The target is a WYL domain-containing protein from Alphaproteobacteria, possibly a single domain of it: MSSTYELIARAIIERQQVLCFYQGHPRAICPAILGHTNGQEYTLAFQFAGGSSKGLPPEGEWKCFKLAEMSNVELRIGEWHEGSSHRERQQCVKVVDLDVNPFSPYEPRRRVQSKSRSVRPKP

The starting binder is a nanobody: EVQLLESGGGEVQPGGSLRLSCAASGFTLSDYLMSWYRQAPGKQREWVSVIFPSGNTEYAESVKGRFTISRDNAKNTLYLQMSSLRAEDTAVYYCARLFANPSDSNYASWGQGTLVTVKP

Modelled complex:
């Protein structure tokens, strides 16, 4: 497990925001799902601020982050953004380790306790 | 109120150096991502560099090795040290506070800019 992986896992467990640099842009995200695709670490996260190659919608956007490409990862206490629901299964994380949703349909290897904010997202 | 005031721009020869300053008021600079952007005539504003609350830094590829972002937390001031300047660095340079909380009406706060001209 990389040091970035442990930080993202903590952010999911504690529902903290994450600040990072990714693919040429500073970003602010709320990670929801963490795990592996083809042996590589990935997180599905809601990006609520920052840049991207095609620009970020004002309401934010769900994005797939490869942990090996993330740098300057810092956790921040703040409003946790649930993002909008999706009708389709997420394809970013094939083997799910953690899901911020305690009722995850992806059978995560680790369970996350619900805090004061109950969330049932369909990322 | 949040204010950002850039200074230090001017004319310089190719290969020269300048140091830009951004005096911040109304907030603690080290609690936020602080960044430099630039806008050349007829182009979109582009990201140049960022300093994280931790002090870690990142740079656009076009300025790596030539520009250094830093801050002085006691003076609540952000800096951009520019060296090996080129004609394509000519732009208005902006200081920005990024990623305020969503309840803030202003996710990014911008300064008025300072002009850097690298003579051809």
């Amino acid at each position: 497990m990389s040091s970035t992986y442990e930080l993202i896992a903590r952010a999911i467990i504690e529902r903290q925001q994450v600040l990072c640099f990714y693919q040429g842009h500073p970003r602010a995200i709320c990670p929801a799902i963490l795990g592996h695709t083809n042996g590589q670490e990935y997180t599905l996260a809601f990006q609520f601020a920052g840049g991207s190659s095609k620009g970020l919608p004002p309401e934010g956007e769900w994005k797939c982050f490869k942990l090996a490409e993330m740098s300057n990862v810092e956790l921040r206490i703040g409003e946790w953004h649930e993002g909008s629901s999706h009708r389709e299964r997420q394809q970013c994380v094939k083997v799910v380790d953690l899901d911020v949703n305690p009722f995850s349909p992806y059978e995560p290897r680790r369970r996350v306790q619900s805090k004061s904010r109950s969330v049932r997202p369909k990322p | 109120e949040v204010q950002l005031l850039e200074s230090g721009g001017g004319e310089v020869q190719p290969g020269g150096s300048l140091r830009l300053s951004c005096a911040a008021s109304g907030f603690t600079l080290s609690d936020y991502l602080m960044s430099w952007y630039r806008q050349a005539p007829g182009k979109q504003r582009e990201w140049v560099s960022v300093i994280f609350p931790s002090g870690n830094t990142e740079y656009a590829e076009s300025v790596k090795g030539r520009f250094t972002i830093s801050r002085d937390n006691a003076k609540n001031t952000l800096y951009l040290q520019m060296s090996s300047l080129r004609a394509e660095d000519t732009a208005v340079y902006y200081c920005a506070r990024l990623f305020a909380n969503p309840s803030d009406s202003n996710y990014a706060s911008w300064g008025q800019g300072t002009l850097v001209t690298v003579k051809p």

The site consists of several target strands and adjoining loops. The nanobody's CDR2 runs past target L19, F21, N72 and E74, while its framework residue W47 covers target F21 and P26. CDR1 also meets L19, and CDR3 reaches the target's A49, R76 and H81. Numbering is sequential along each chain and follows no antibody scheme.

All structures and binding outcomes here are computational estimates, and none has been measured. Each mutant is built on and compared with the current lead, the best design so far. Substituted residues always belong to the nanobody, and their contact partners to the target.

The first mutant combines P53→L and F99→I. P53 rests on target L19, while F99 lies across P26, R27, A28, A49 and G50 and has a backbone hydrogen bond with R76. Computed binding goes up, and this becomes the current lead. L53 keeps L19 and adds a backbone hydrogen bond to E74, whereas I99 only grazes F48 and A49. Nanobody V50 and P102 also pick up target P26 and E79, respectively. Replacing proline frees a backbone NH, which may outweigh the loss at 99, although neither substitution is tested alone.

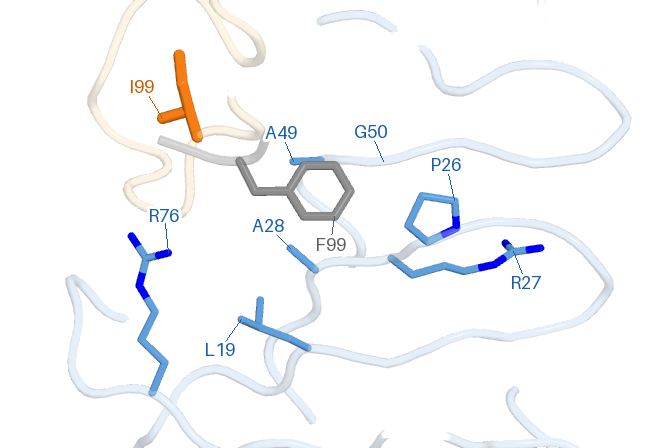
F99→I near target P26, A28, A49 and R76, with the old side chain gray, the new one orange and target residues blue. Throughout, dashed lines are the polar contacts of just the one model drawn; the discussion ignores those that don't recur across predictions.

F52→Y and S54→K both alter CDR2. F52 spreads over target L19, C20, F21, N72 and E74, and S54 hydrogen-bonds to E74. The pair is predicted to be very damaging, and no reliable binding arrangement emerges. There may be no room for tyrosine's hydroxyl, or lysine may be too long to replace serine's bond despite its complementary charge.

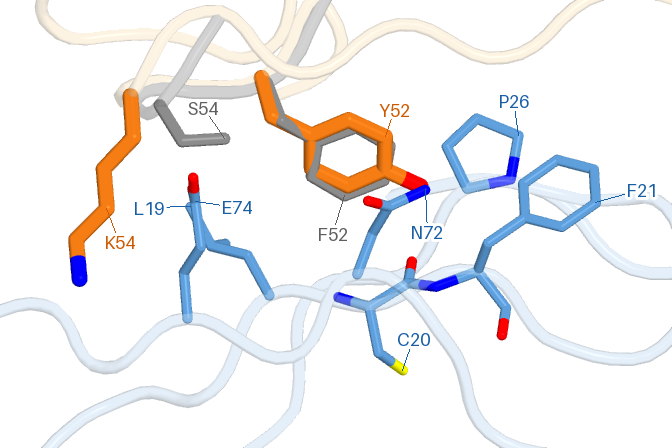
F52→Y and S54→K beside target L19, F21, N72 and E74.

In CDR3, L98→Q is paired with I99→F. L98 sits against target P26 and G50, and I99 brushes F48 and A49. Computed binding goes down. F99 recovers its original contacts, but Q98 hardly reaches P26 and the nanobody shifts position. Losing leucine's nonpolar contact plausibly costs more than the ring returns.

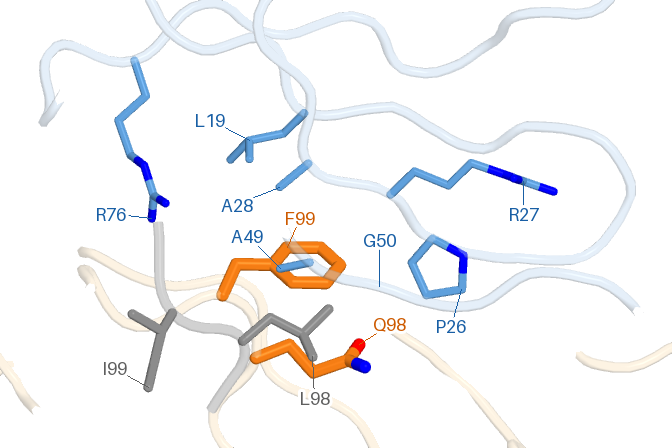
L98→Q and I99→F with target P26, A28, A49 and G50.

S35→T and N101→D change peripheral residues: S35 lightly touches target P26, and N101 skims F48 and E79. The result is computed to be favorable, so both join the current lead. T35 has no consistent partner, and D101 sits near the similarly negative E79. These contacts do not explain the gain.

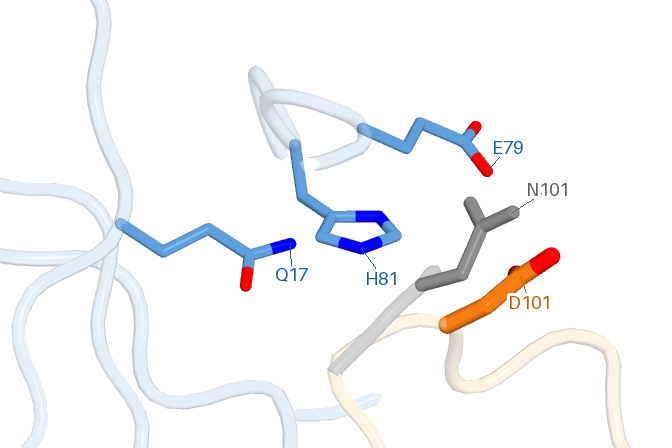
N101→D near target Q17, E79 and H81.

Next come N56→S and Y107→M. N56 hydrogen-bonds to target N72, while Y107 lies against F48, A49 and P58. This mutant is predicted to be harmful. S56 scarcely meets N72, M107 keeps F48 and A49 but loses P58, and nanobody A100 loses its backbone bond to target Q17. Serine is probably too short to reproduce asparagine's bond, though either substitution could be responsible.

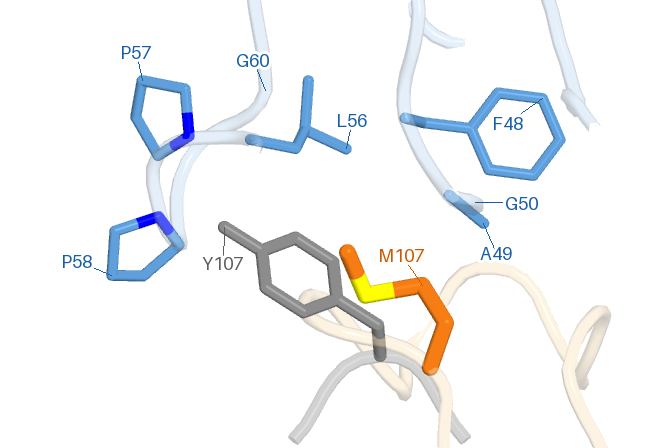
Y107→M beside target F48, A49 and P58.

L33→Y and A100→T each add bulk and a hydroxyl. L33 contacts target L19, and A100 touches F48 while making backbone hydrogen bonds to Q17 and H81. Computed binding goes down sharply, with no dependable placement of the nanobody. Crowding is a possible cause, but there are no new contacts to check this against.

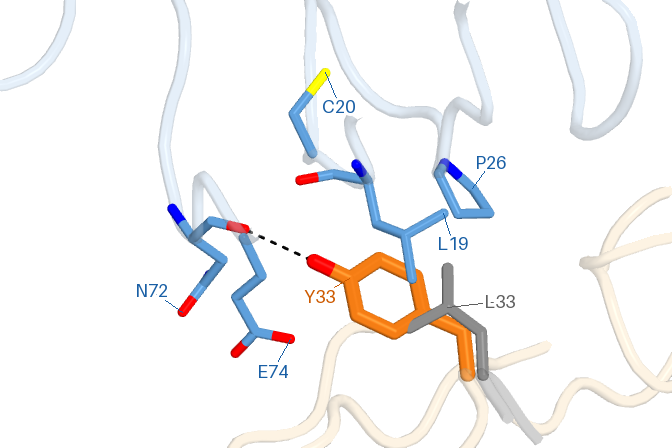
L33→Y near target L19, C20 and P26.

Another mutant carries L53→R and A100→L. L53 rests on target L19 and E74, with a backbone bond to the latter, and A100 engages Q17, F48 and H81. The combination is computed to be strongly unfavorable. R53 now presses against the positive R76, L100 merely grazes that residue, and nanobody D31 loses its backbone bond to it. Charge repulsion and lost hydrogen bonds probably both contribute.

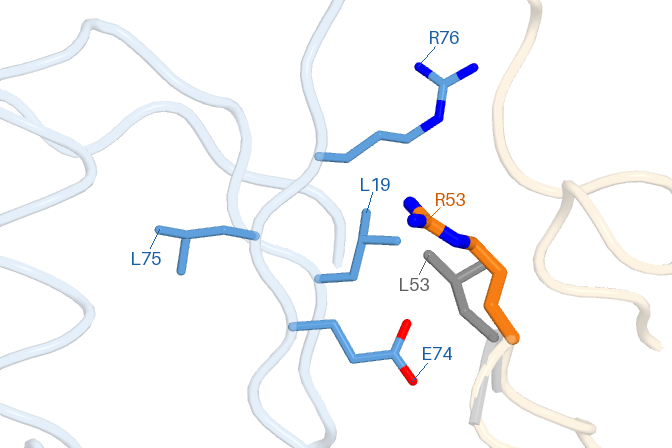
L53→R with target L19, E74 and R76.

In CDR1, Y32→D and L33→F replace residues that lean on target R76 and L19, respectively. Computed binding goes down. Yet D32 forms a salt bridge with R76, and F33 reaches P26 as well as L19, so the contacts offer no clear explanation. A salt bridge does not always repay the cost of stripping water from its charges.

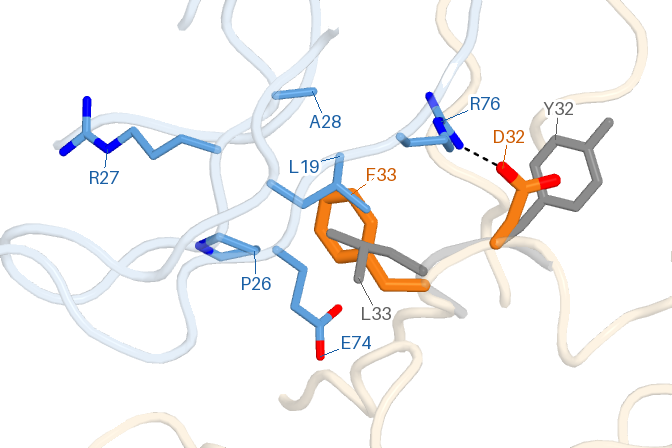
Y32→D and L33→F beside target L19, P26 and R76.

I99→F is now tried with P102→R. I99 has only glancing contact with target F48 and A49, and P102 sits on F48 and H81. The pair is predicted to be advantageous and enters the current lead. F99 settles among L19, A28, F48, A49 and R76, while R102 makes a salt bridge and a backbone hydrogen bond with E79. Nanobody D101 gains a salt bridge to target R76, although A100 loses its bond to Q17. Fuller packing and better charge pairing may share the credit. The earlier setback with I99→F may therefore reflect L98→Q or the different surroundings.

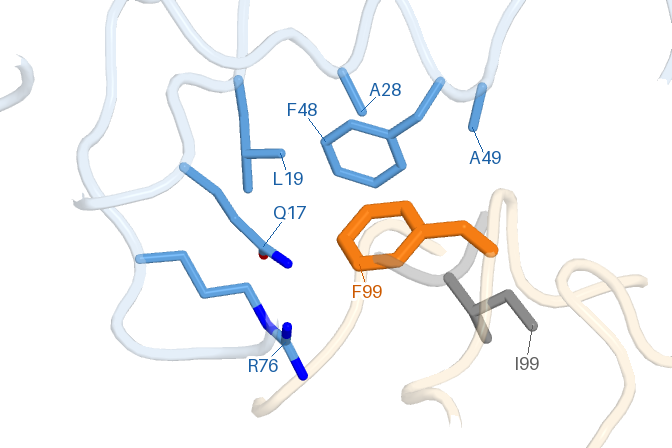
I99→F among target L19, A28, F48, A49 and R76.

F99→L changes that newly seated ring, and Y107→R changes a residue that now lacks a regular target partner. Together they are computed to be unfavorable. L99 just skims F48 and A49, and R107 brushes F48. Leucine, like isoleucine, seems to underfill this surface, a loss that P53→L may have masked in the first mutant.

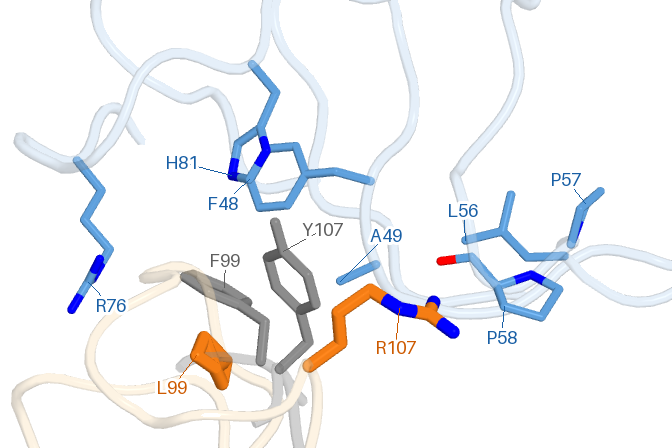
F99→L and Y107→R near target F48, A49 and R76.

The next pairing is E58→F with F99→Y. E58 lies on target F21 and hydrogen-bonds to N72, while F99 occupies the patch around A28 and F48. Computed binding goes down steeply. F58 touches F21 and N72 without the bond, and Y99 bonds to Q17 and keeps F48 and A49 but leaves L19, A28 and R76. Nanobody D101 loses its salt bridge, and L53 its packing against E74. The added hydroxyl may displace the ring, compounding the loss at 58.

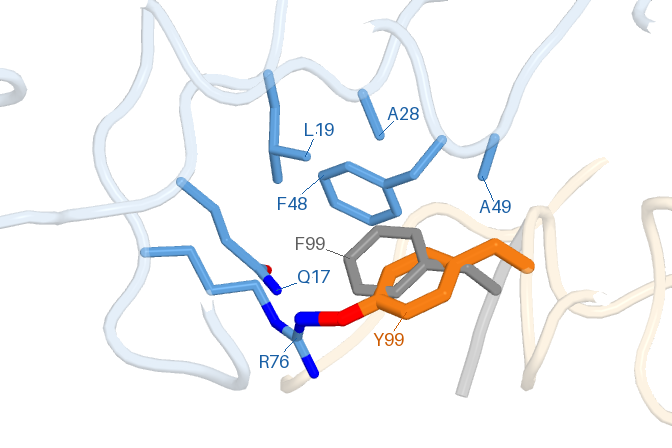
F99→Y with target Q17, A28, F48 and A49.

L53→I and E58→D preserve chemical class. L53 contacts target L19, E74 and R76, and E58 engages F21 and N72. The mutant is predicted to be highly damaging and yields no trustworthy complex. Isoleucine branches closer to the backbone and aspartate has a shorter reach, so exact shape may matter in CDR2.

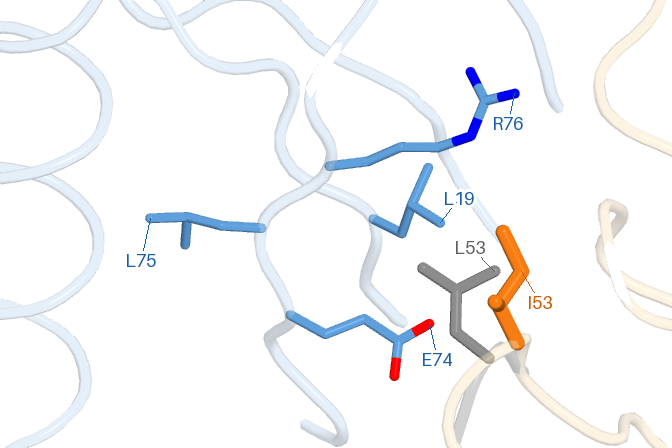
L53→I beside target L19, E74 and R76.

F52→E replaces the ring spanning target L19, F21 and E74, and D101→Q replaces the salt-bridge partner of R76. Computed binding goes down a long way, leaving the nanobody's position uncertain. A carboxylate probably suits neither the nonpolar surface nor the nearby E74, and neutral glutamine cannot form a salt bridge.

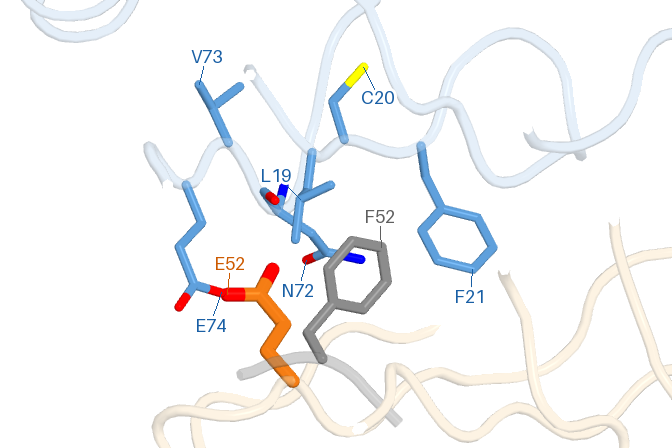
F52→E near target L19, F21, N72 and E74.

F99→W comes with R102→D. F99 nestles among target L19, A28, F48, A49 and R76, and R102 pairs with E79. This is predicted to be very harmful. W99 retains only F48 and R76, suggesting that the larger ring fits poorly, and D102 likely repels the neighbouring E79.

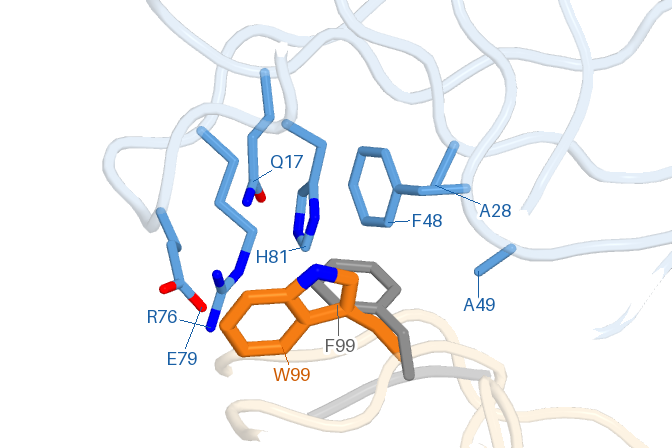
F99→W with target A28, F48, A49 and R76.

S54→V and D101→R alter the serine bonded to target E74 and the aspartate paired with R76. The outcome is computed to be markedly unfavorable. V54 keeps only the backbone bond to E74, and R101 finds no lasting partner. The missing hydroxyl and broken salt bridge are the likely costs.

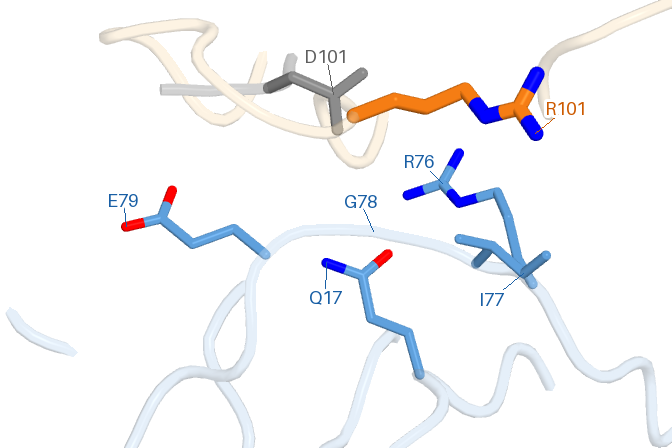
D101→R near target Q17, R76 and E79.

F52→W and E58→F enlarge residues that both contact target F21 and N72, with F52 also covering L19, C20 and E74. Computed binding goes down greatly, and no credible arrangement is found. The larger rings may crowd their shared surface, and phenylalanine cannot supply glutamate's hydrogen bond.

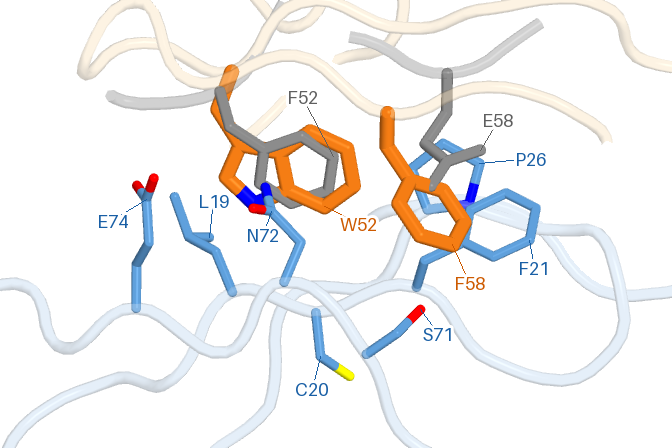
F52→W and E58→F beside target L19, F21 and N72.

S54→R and L98→R put arginine where serine bonds to target E74 and where leucine meets P26 and G50. They are predicted to be severely damaging, with the complex too uncertain to interpret. As with lysine at 54, an opposite charge nearby may not compensate for a poor fit, and position 98 may again miss its nonpolar side chain.

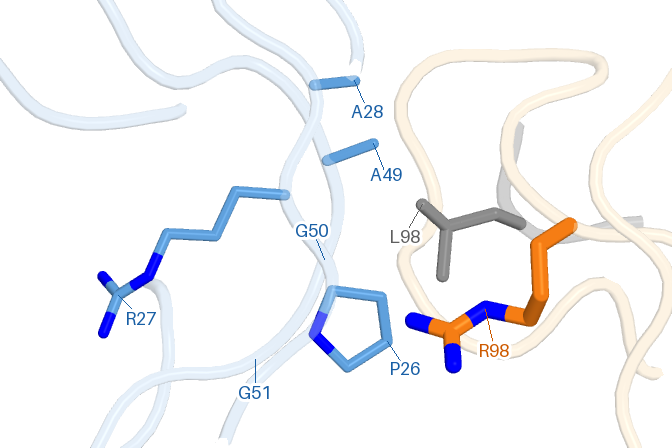
L98→R near target P26, A49 and G50.

E58→I is combined with R102→K. E58 touches target F21 and bonds to N72, while R102 holds E79. Computed binding goes down substantially. I58 keeps its neighbours but not the hydrogen bond, K102 rests on H81 instead of E79, and nanobody L53 stops packing against target E74. Positive charge alone appears insufficient to preserve arginine's contacts, though the loss at 58 may matter as much.

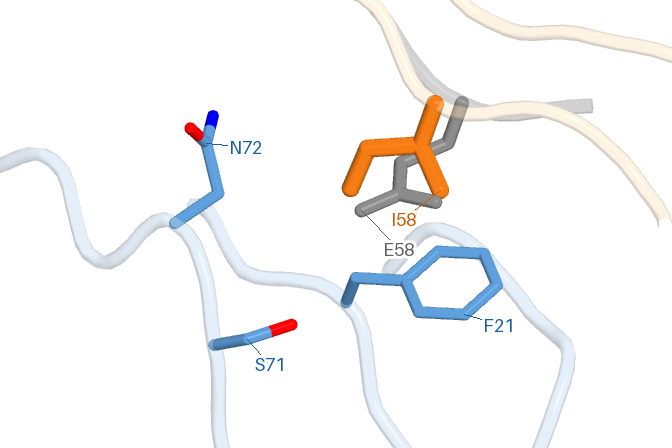
E58→I with target F21, S71 and N72.

The best design overall carries S35→T, P53→L, N101→D and P102→R, with position 99 back at phenylalanine. Its predicted binding is far better than that of the starting nanobody, and its interface is modelled with confidence.

Its sequence is: EVQLLESGGGEVQPGGSLRLSCAASGFTLSDYLMTWYRQAPGKQREWVSVIFLSGNTEYAESVKGRFTISRDNAKNTLYLQMSSLRAEDTAVYYCARLFADRSDSNYASWGQGTLVTVKP

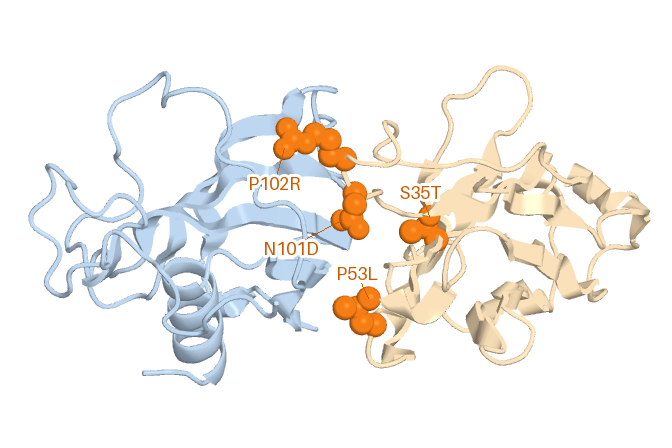
The whole final complex, with the target pale blue, the nanobody pale orange and side chains that differ from the start as orange spheres.

Because the substitutions come in pairs, preferences at single positions remain inferences. The predictions favor nonpolar cover over target L19, F21, P26 and F48, supplied by phenylalanine at nanobody positions 52 and 99 and leucine at 33, 53 and 98, alongside W47 and V50. Around this core they favor polar groups of suitable reach: nanobody S54 and a backbone bond from L53 for target E74, and nanobody N56 and E58 for target N72. In CDR3 they favor aspartate at 101 facing target R76 and arginine at 102 facing target E79.

The predictions argue against larger or more polar side chains at 52 and 99, long positive ones at 53, 54 and 98, reversed charges at 101 and 102, and giving up the hydrogen bond at 58. Even swaps within a chemical class accompany large computed losses, so this target appears to ask for a particular length and shape as well as matching chemistry.